User: The target is a four-helix bundle copper-binding protein from Algoriphagus.

Target sequence: MNTVNKITSSLIESCELCIDACVRCIDSCKGKPGMADCIKYCERCVDSCKDCIAANESSSLDRAVAMQHCVDACYNCAKECEKHEHDACIKCAEACRACIAECEMMLA

Starting antibody Fv, with heavy (HC) and light (LC) chains each numbered sequentially: VH: EVQLVESGGGLVQPGGSLRLSCAASGFTVSDYSIHWVRQAPGKGLEWVASISLRLGYTYYADSVKGRFTISADTSKNTAYLQMNSLRAEDTAVYYCARDNLGERYSALDYWGQGTLVTVSS VL: DIQMTQSPSSLSASVGDRVTITCRASQSIRKFLAWYQQKPGKAPKLLIYSASSLQSGVPSRFSGSRSGTDFTLTISSLQPEDFATYYCQQDLRKLQTFGQGTKVEIK

This is the structural model for those sequences.
């Protein structure tokens, strides 16, 4: 029926999965030496994904800006998490790159 | 032990100013978002302002925008609420609370005990 | 702004009763909803985050659920210490909003 609603819904769900993966990654990394940057980028990614969800749920005129910020935050988060072999970091990086793909499709 | 302690409340005339402090212990204030939430006598909770030094934002409720300023001093591990041009409807207990950036989906997990601000002629 | 509407405004119940409180968002907030308990003269205390996740140290008789924009807090067997006011809060947008509160009183 509504192709735009299906694409937007897929983006929002991907952002939610990315948030979940980043939160699990933060919890896993807390208190471990050398993981401060991973926690920092995961926190920024959560914040940007929430803004992206909010902008897309409200049909905000700023949705393109929110999606671009989300891409940048997810990219930085994935790049940092990929330096580590922890299962939570691997899953976080995968979720971030999936979220990037969804956002870039809508921005194209 | 995580604690937040508010201070600086009191009686002030309309048009006056007050600065509230939120002294944090057991965590570093720059690692969290800090919120001010107020409660008028016999009323519900109303969010007032938030700051995150790490994420680089401040936000204000429309009812206080332009009159209140939230800030933080990392050397004192303390957040502040500067309240200018106070009105009777600003009378409330003011709480500070921390927002756990990403750990628990930004819920307000610890609260102070509040400081009373009374704006009255 | 996202409005959060709680019902009922108050209720009376006995120890052991099952109590249900609802909160409706004026637009979609996904799962980004928290529940707080406030006892007279005290600061609020976090009970539930992310619609249904129980905060550490909160008794398991508290639970939360979501159906679209409708959110429910349930106390499965009310205890004397549960007589308080309960607030929901959306935490999707940075402009935070609380419900107006639900007071749970002893019958």
């Amino acid at each position: 029926m509504n192709t735009v609603n299906k694409i937007t819904s897929s983006l929002i769900e991907s952002c939610e999965l990315c948030i979940d993966a980043c939160v699990r990654c933060i919890d896993s990394c807390k208190g471990k030496p050398g993981m401060a940057d991973c926690i920092k980028y995961c926190e920024r990614c959560v914040d940007s994904c929430k803004d992206c969800i909010a902008a897309n749920e409200s049909s905000s005129l700023d949705r393109a800006v929110a999606m671009q910020h989300c891409v940048d935050a997810c990219y930085n988060c994935a790049k940092e998490c990929e330096k580590h072999e922890h299962d939570a970091c691997i899953k976080c990086a995968e979720a971030c790159r999936a979220c990037i793909a969804e956002c870039e499709m809508m921005l194209a | 032990e995580v604690q937040l302690v508010e201070s600086g409340g009191g009686l002030v005339q309309p048009g006056g100013s007050l600065r509230l402090s939120c002294a944090a212990s057991g965590f570093t204030v720059s690692d969290y978002s800090i919120h001010w939430v107020r409660q008028a006598p016999g009323k519900g909770l109303e969010w007032v302002a938030s700051i995150s030094l790490r994420l680089g934002y401040t936000y204000y409720a429309d009812s206080v925008k332009g009159r209140f300023t939230i800030s933080a001093d990392t050397s004192k591990n303390t957040a502040y609420l500067q309240m200018n041009s106070l009105r009777a409807e600003d009378t409330a207990v003011y709480y500070c609370a921390r927002d756990n950036l990403g750990e628990r989906y930004s819920a307000l997990d610890y609260w102070g005990q509040g400081t009373l601000v009374t704006v009255s002629s | 702004d996202i409005q959060m509407t709680q019902s009922p405004s108050s209720l009376s119940a006995s120890v052991g009763d099952r109590v249900t409180i609802t909160c409706r968002a004026s637009q979609s907030i996904r799962k980004f909803l928290a529940w707080y308990q406030q006892k007279p003269g005290k600061a609020p205390k976090l009970l539930i985050y992310s619609a249904s996740s129980l905060q550490s140290g909160v008794p398991s008789r508290f639970s939360g659920s979501r159906s679209g924009t409708d959110f429910t807090l349930t106390i499965s067997s009310l205890q004397p210490e549960d007589f308080a006011t309960y607030y929901c809060q959306q935490d999707l947008r940075k402009l935070q909003t609380f419900g107006q509160g639900t007071k749970v009183e002893i019958k």

All structures and binding effects discussed here are predicted by computation, not measured in a laboratory.

What does LC R30G do?

Model: Predicted binding is sharply reduced. In CDR-L1, R30 lies against target I12 and E16 and forms salt bridges with E16 and E57. Glycine can supply neither the packing nor the charge, which probably explains why this candidate has no reliable pose. The starting design remains the incumbent.

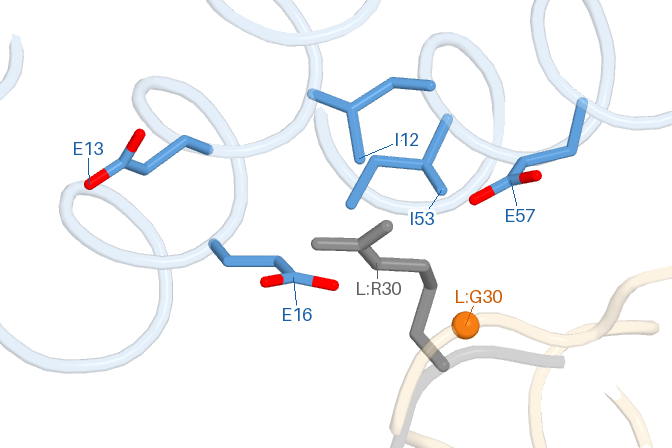
LC R30G near target I12, E16 and E57, with the old side chain in gray, the new one in orange and target residues in blue. Throughout, dashed lines are the polar contacts of just the one model drawn; the text goes by what most predictions agree on, which may be fewer bonds.

User: What about LC D91S?

Model: The modelled interaction gets stronger, and this candidate becomes the incumbent. This CDR-L3 position hydrogen bonds to target K50 through the backbone, so the bond survives the mutation, while LC F32 loses its packing on target I53. The contacts don't explain the gain, though shedding a negative charge may help against a face rich in acidic residues.

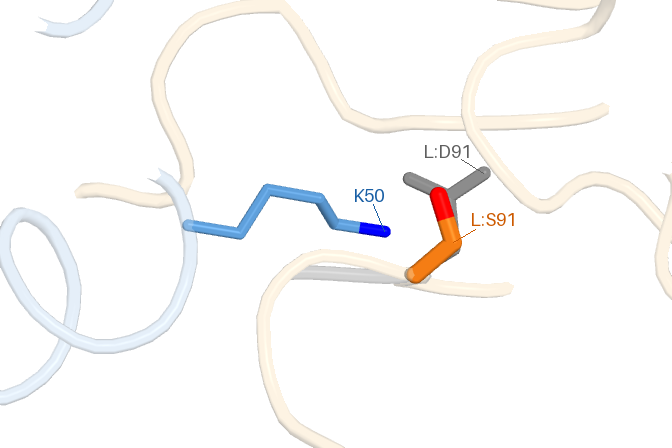
LC D91S beside target K50.

User: How does LC R30Y + LC K31R fare?

Model: It ranks far lower, so the incumbent stays. Y30 covers target I12, E16 and I53 but cannot form the salt bridges to E16 and E57, whereas R31 keeps the lysine's bridge to target D20. LC S28 and R93 also lose contacts with target E57 and S58. The missing charge at LC 30 is the likely cause, although the two mutations aren't separated.

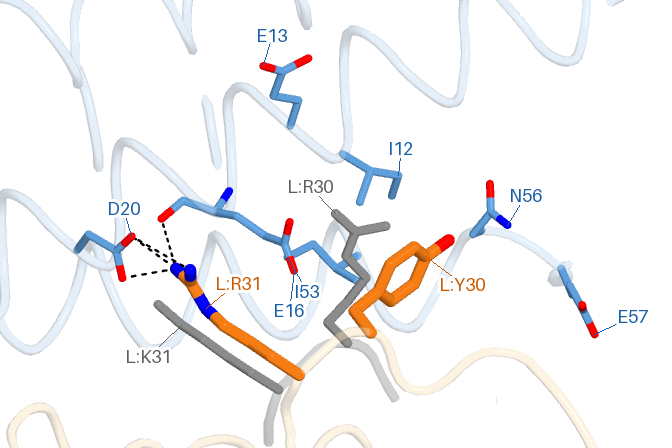
LC R30Y + LC K31R among target residues including I12, E16, D20 and E57.

User: And HC Y57I + LC R30G?

Model: The calculation strongly disfavors the pair, and it is dropped. HC Y57, in CDR-H2, only grazes target D47 in the incumbent, and no dependable pose emerges after the mutations. R30G has that effect alone, so we learn little about isoleucine at HC 57.

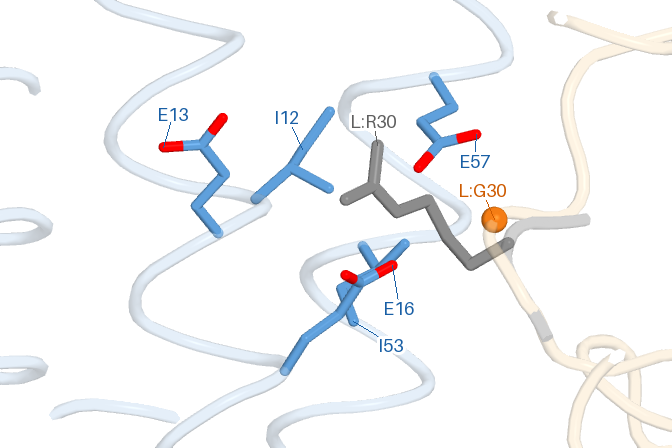
LC R30G with target I12, E13, E16, I53 and E57.

User: What happens with HC Y105F + LC R30F?

Model: This is expected to be a much weaker binder and is not kept. HC Y105, in CDR-H3, packs against target I19 and V23 and hydrogen bonds to D20. The mutations remove both its hydroxyl and the charge that LC R30 offers target E16 and E57. Either loss could matter, and the pose is too uncertain to show the new contacts.

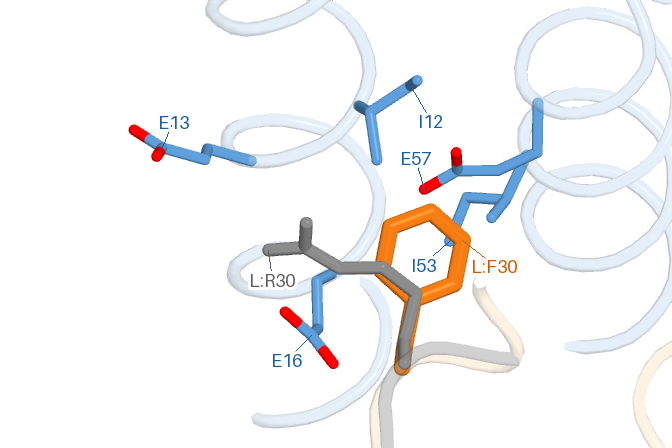
LC R30F laid onto the incumbent's pose, near target I12, E16 and E57.

User: What about HC E103R + HC Y105H + HC S106K?

Model: The modelled interaction gets much weaker, leaving the incumbent in place. In CDR-H3, R103 trades a salt bridge with target K30 for one with E43 and packs on I26, but now brings a positive charge close to K30. H105 gives up the tyrosine's contacts with target I19, D20 and V23 and only brushes K50. K106 rests against target K50 without the serine's hydrogen bond. Losing the tyrosine plausibly matters, but all three could contribute.

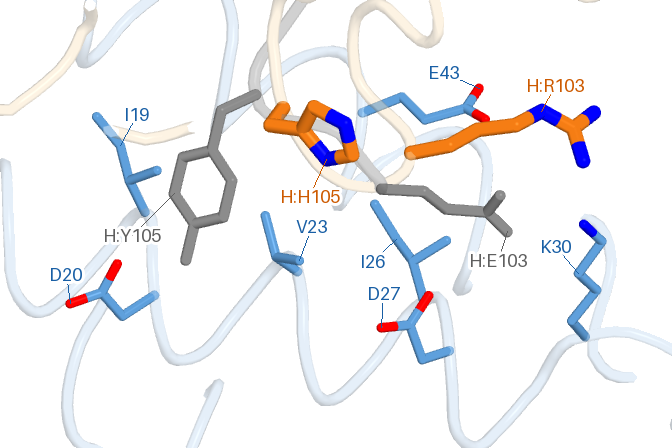
HC E103R + HC Y105H with target residues including I19, D20, V23, K30 and E43.

User: What does LC F32Y do?

Model: Predicted binding is essentially unchanged, and the incumbent keeps F32. This CDR-L1 phenylalanine packs on target I19 and K50, while tyrosine makes only glancing contact with those two, E16 and I53. The added hydroxyl appears tolerated but finds no hydrogen bond to the target.

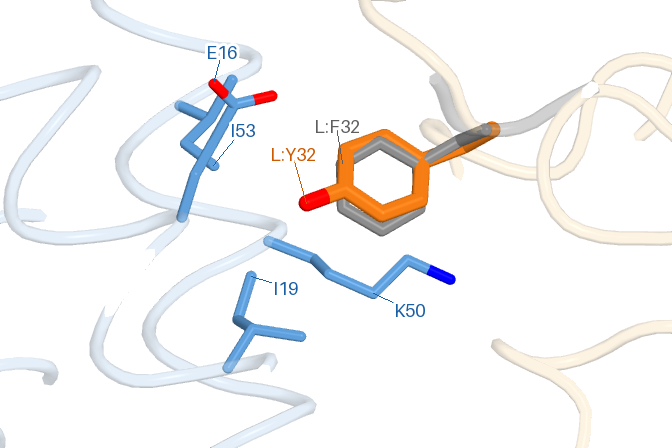
LC F32Y amid target E16, I19, K50 and I53.

User: How about HC D31F + HC L101R?

Model: The pair ranks lower and is set aside. In CDR-H1, D31 skims target E43, and F31 has no lasting contact. In CDR-H3, R101 exchanges the leucine's packing on target E43 for salt bridges with D47 and D51, but also lies against the positive K50. HC E103 and R104 end up near like charges at target E43 and K30, and LC R93 loses its hydrogen bond to target S58. These costs may outweigh the new bridges.

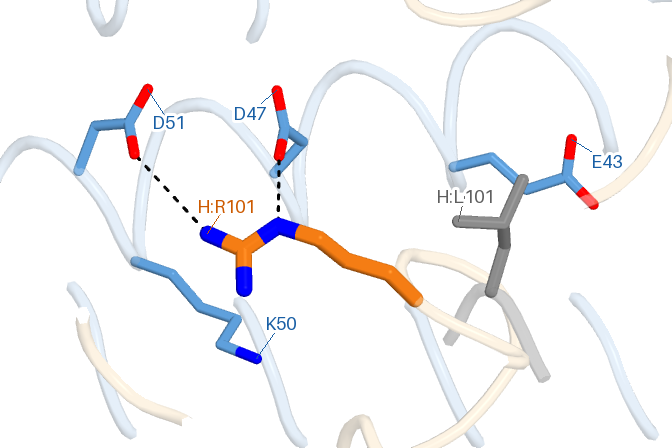
HC L101R with target E43, D47, K50 and D51.

User: And HC L55G + LC L92Y?

Model: Predicted binding is greatly reduced, so both leucines stay. HC L55, in CDR-H2, packs against target R44 and D47, and LC L92 against target K50, I53 and A54. The candidate cannot be placed with confidence. Glycine removes one packing surface and tyrosine may crowd the other, but their effects can't be told apart.

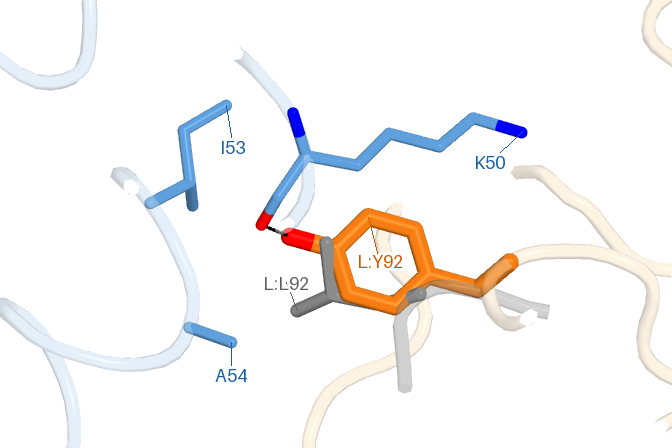
LC L92Y next to target K50, I53 and A54.

User: What does HC Y105F do alone?

Model: It is disfavored by the calculation, and the tyrosine stays. The ring still packs on target I19 and V23, but the hydrogen bond to D20 is gone, as is the packing of HC E103 on target K30. This suggests that the hydroxyl is useful. The drop is smaller than with HC Y105F + LC R30F, pointing to an added cost from replacing the arginine.

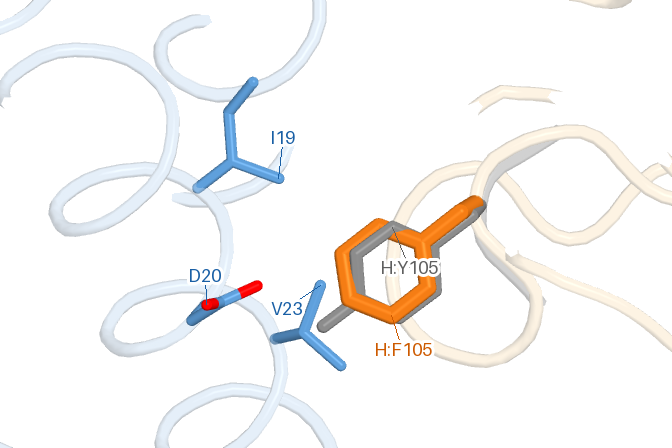
HC Y105F with target I19, D20 and V23.

User: What about HC L55W + HC L101H + LC Q27H?

Model: This candidate ranks far below the incumbent and is discarded. HC L55 and L101 pack along target E43, R44 and D47, while LC Q27 in CDR-L1 hardly reaches target S58. Rigid rings may fit poorly where the leucines sit, but without a trustworthy pose the cause is unresolved.

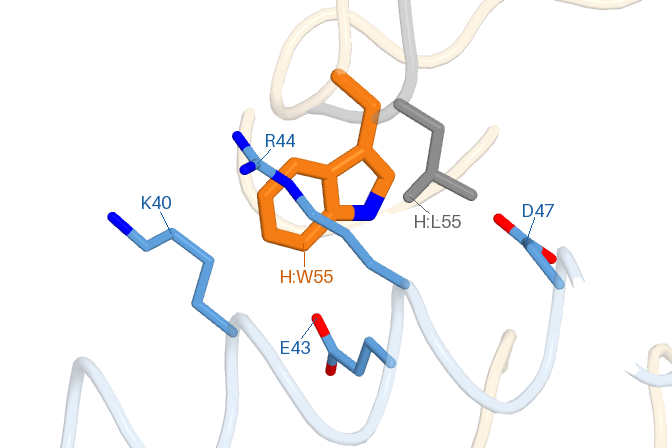
HC L55W near target K40, E43, R44 and D47.

User: How does HC L101I + HC S106G fare?

Model: Predicted binding is improved, and both mutations enter the incumbent. I101 packs on target E43 as the leucine does, while G106 loses the serine's hydrogen bond to target K50 and keeps only a faint contact. That doesn't account for the gain. Isoleucine's branching or glycine's backbone freedom might help CDR-H3 settle, but neither is tested alone.

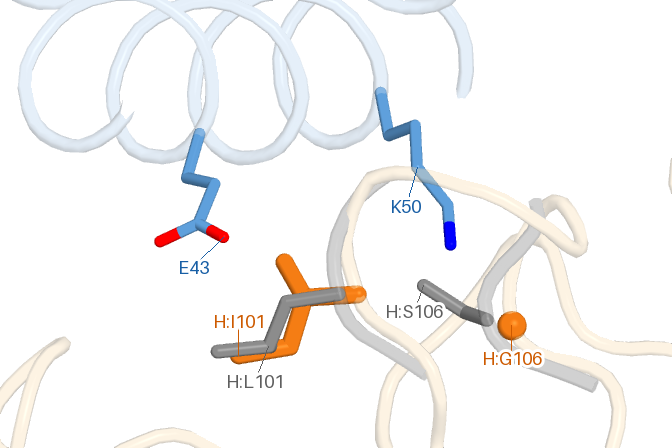
HC L101I + HC S106G with target E43 and K50.

User: And HC G106P + LC L92N?

Model: A much weaker binder is expected, so neither is adopted. Proline restricts the backbone where G106 passes target K50, and asparagine puts a polar group where L92 meets target K50, I53 and A54. Either could disturb the fit, and no convincing pose is available to distinguish them.

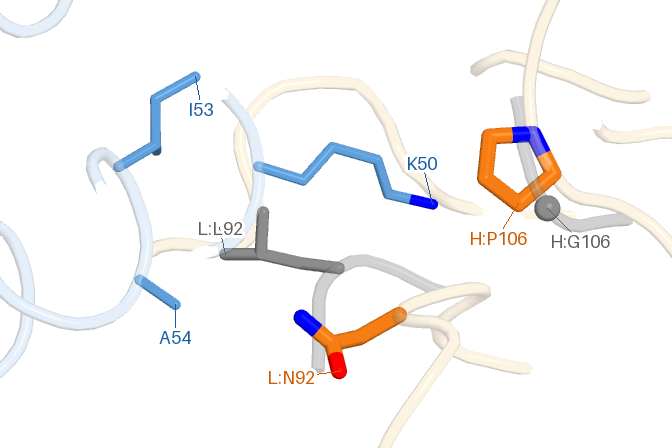
LC L92N + HC G106P overlaid on the incumbent's pose, with target K50, I53 and A54.

User: What happens with LC S91M + LC R93S?

Model: The calculation favors this pair, making it the new incumbent. M91 preserves the backbone hydrogen bond to target K50. By now R93 only grazes target A54 and S58, so S93 sacrifices little in losing touch with them. HC Y105 also gains a backbone hydrogen bond to target K50. The benefit may come from the two CDR3 loops adjusting together, and can't be assigned to one mutation.

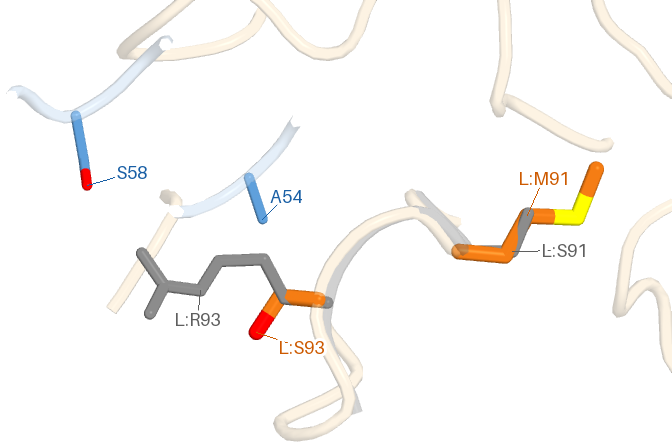
LC S91M + LC R93S with target A54 and S58.

User: What about HC I34M + HC G102L?

Model: The modelled interaction gets weaker, and the incumbent holds. HC 34, in CDR-H1, has no stable target contact with either side chain. In CDR-H3, G102 lightly touches target V23 and I26, whereas L102 packs on E43. HC I101 and Y105 gain packing on target K50 and D20, but HC E103, LC K31 and LC F32 lose theirs on target K30, E16 and I19, respectively. The contacts are reshuffled, with no clear culprit.

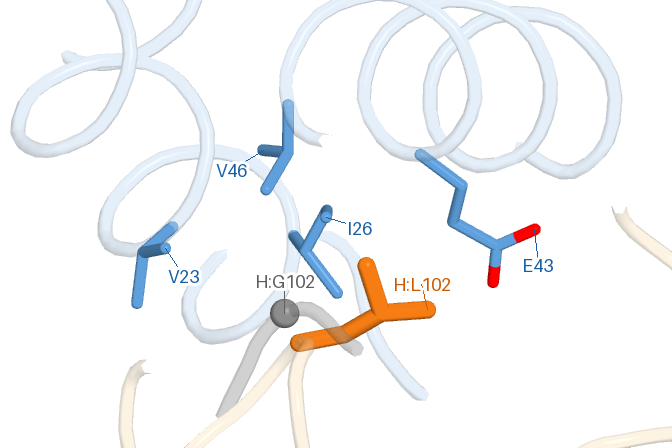
HC G102L near target V23, I26, E43 and V46.

User: And HC G102L + LC S52T + LC M91N?

Model: This combination ranks higher, and all three mutations join the incumbent. Here L102 nestles against target I26, C42, E43 and V46, a largely nonpolar patch suited to leucine. N91 keeps the backbone bond to target K50, and LC 52 in CDR-L2 makes no steady contact before or after. HC L55 and I101 gain packing on target E43 and D47, while HC R54 loses its packing on target E43 and HC E103 its packing and salt bridge with target K30. Filling the patch may help, but G102L also occurs in a lower-ranked candidate, so its value seems to depend on the accompanying mutations.

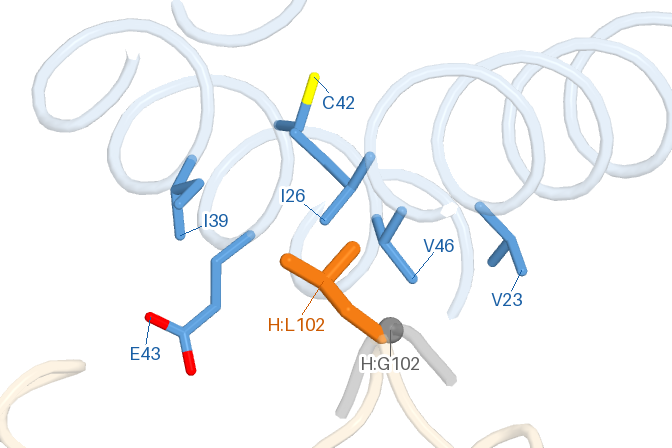
HC G102L among target residues including I26, C42, E43 and V46.

User: What does LC N91Q do?

Model: Predicted binding is reduced, so N91 stays. Glutamine retains the backbone bond to target K50, and HC R54 and E103 even recover their lost contacts with target E43 and K30. The contacts therefore don't explain the drop. The longer amide may subtly shift the neighboring loops.

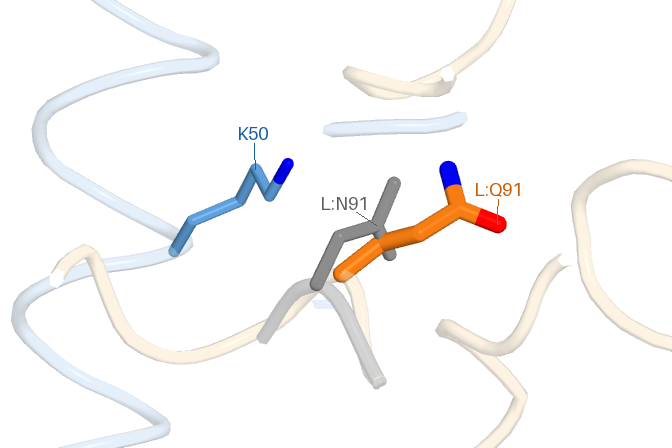
LC N91Q beside target K50.

User: Which design is best overall?

Model: It is the incumbent carrying HC L101I + HC G102L + HC S106G + LC S52T + LC D91N + LC R93S. It is expected to be a much stronger binder than the starting design, and its interface is modelled with confidence.

Final sequences: VH: EVQLVESGGGLVQPGGSLRLSCAASGFTVSDYSIHWVRQAPGKGLEWVASISLRLGYTYYADSVKGRFTISADTSKNTAYLQMNSLRAEDTAVYYCARDNILERYGALDYWGQGTLVTVSS VL: DIQMTQSPSSLSASVGDRVTITCRASQSIRKFLAWYQQKPGKAPKLLIYSATSLQSGVPSRFSGSRSGTDFTLTISSLQPEDFATYYCQQNLSKLQTFGQGTKVEIK

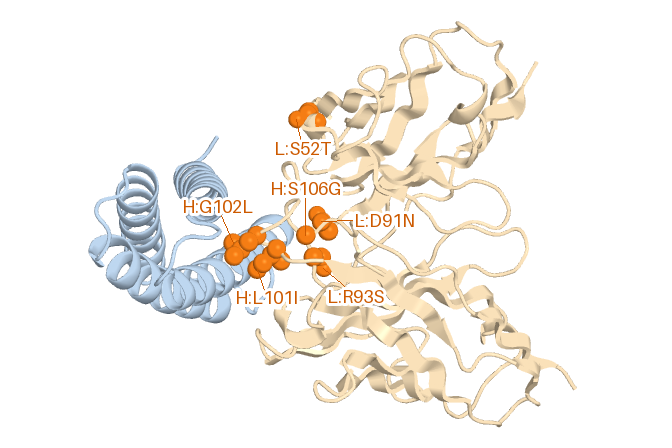
The whole final complex, with the target in pale blue, the binder in pale orange and side chains that differ from the start as orange spheres.

User: What does this target want from a binder?

Model: The predictions favor positive side chains facing its acidic residues: LC R30 at target E16, LC K31 at D20, LC K94 at D47 and D51, and HC R54 at E43. Of these, R30 has the clearest support. They also favor tyrosine at HC 105, with its ring on target I19 and V23 and its hydroxyl at D20.

Aliphatic side chains supply much of the remaining packing: HC L55 and I101 along target E43 to D47, LC L92 on target I53 and A54, and, in the final combination, HC L102 on target I26, C42 and V46. Target K50 is met by an aromatic ring at LC 32 and by backbone bonds from HC 105 and LC 91, where neutral residues do well and asparagine outranks glutamine.

The calculations argue against replacing LC R30 or HC Y105. More tentatively, since these mutations come in combinations, they disfavor proline at HC 106, positive side chains crowding target K30 or K50, and swapping the packing leucines for glycine, rings or polar residues.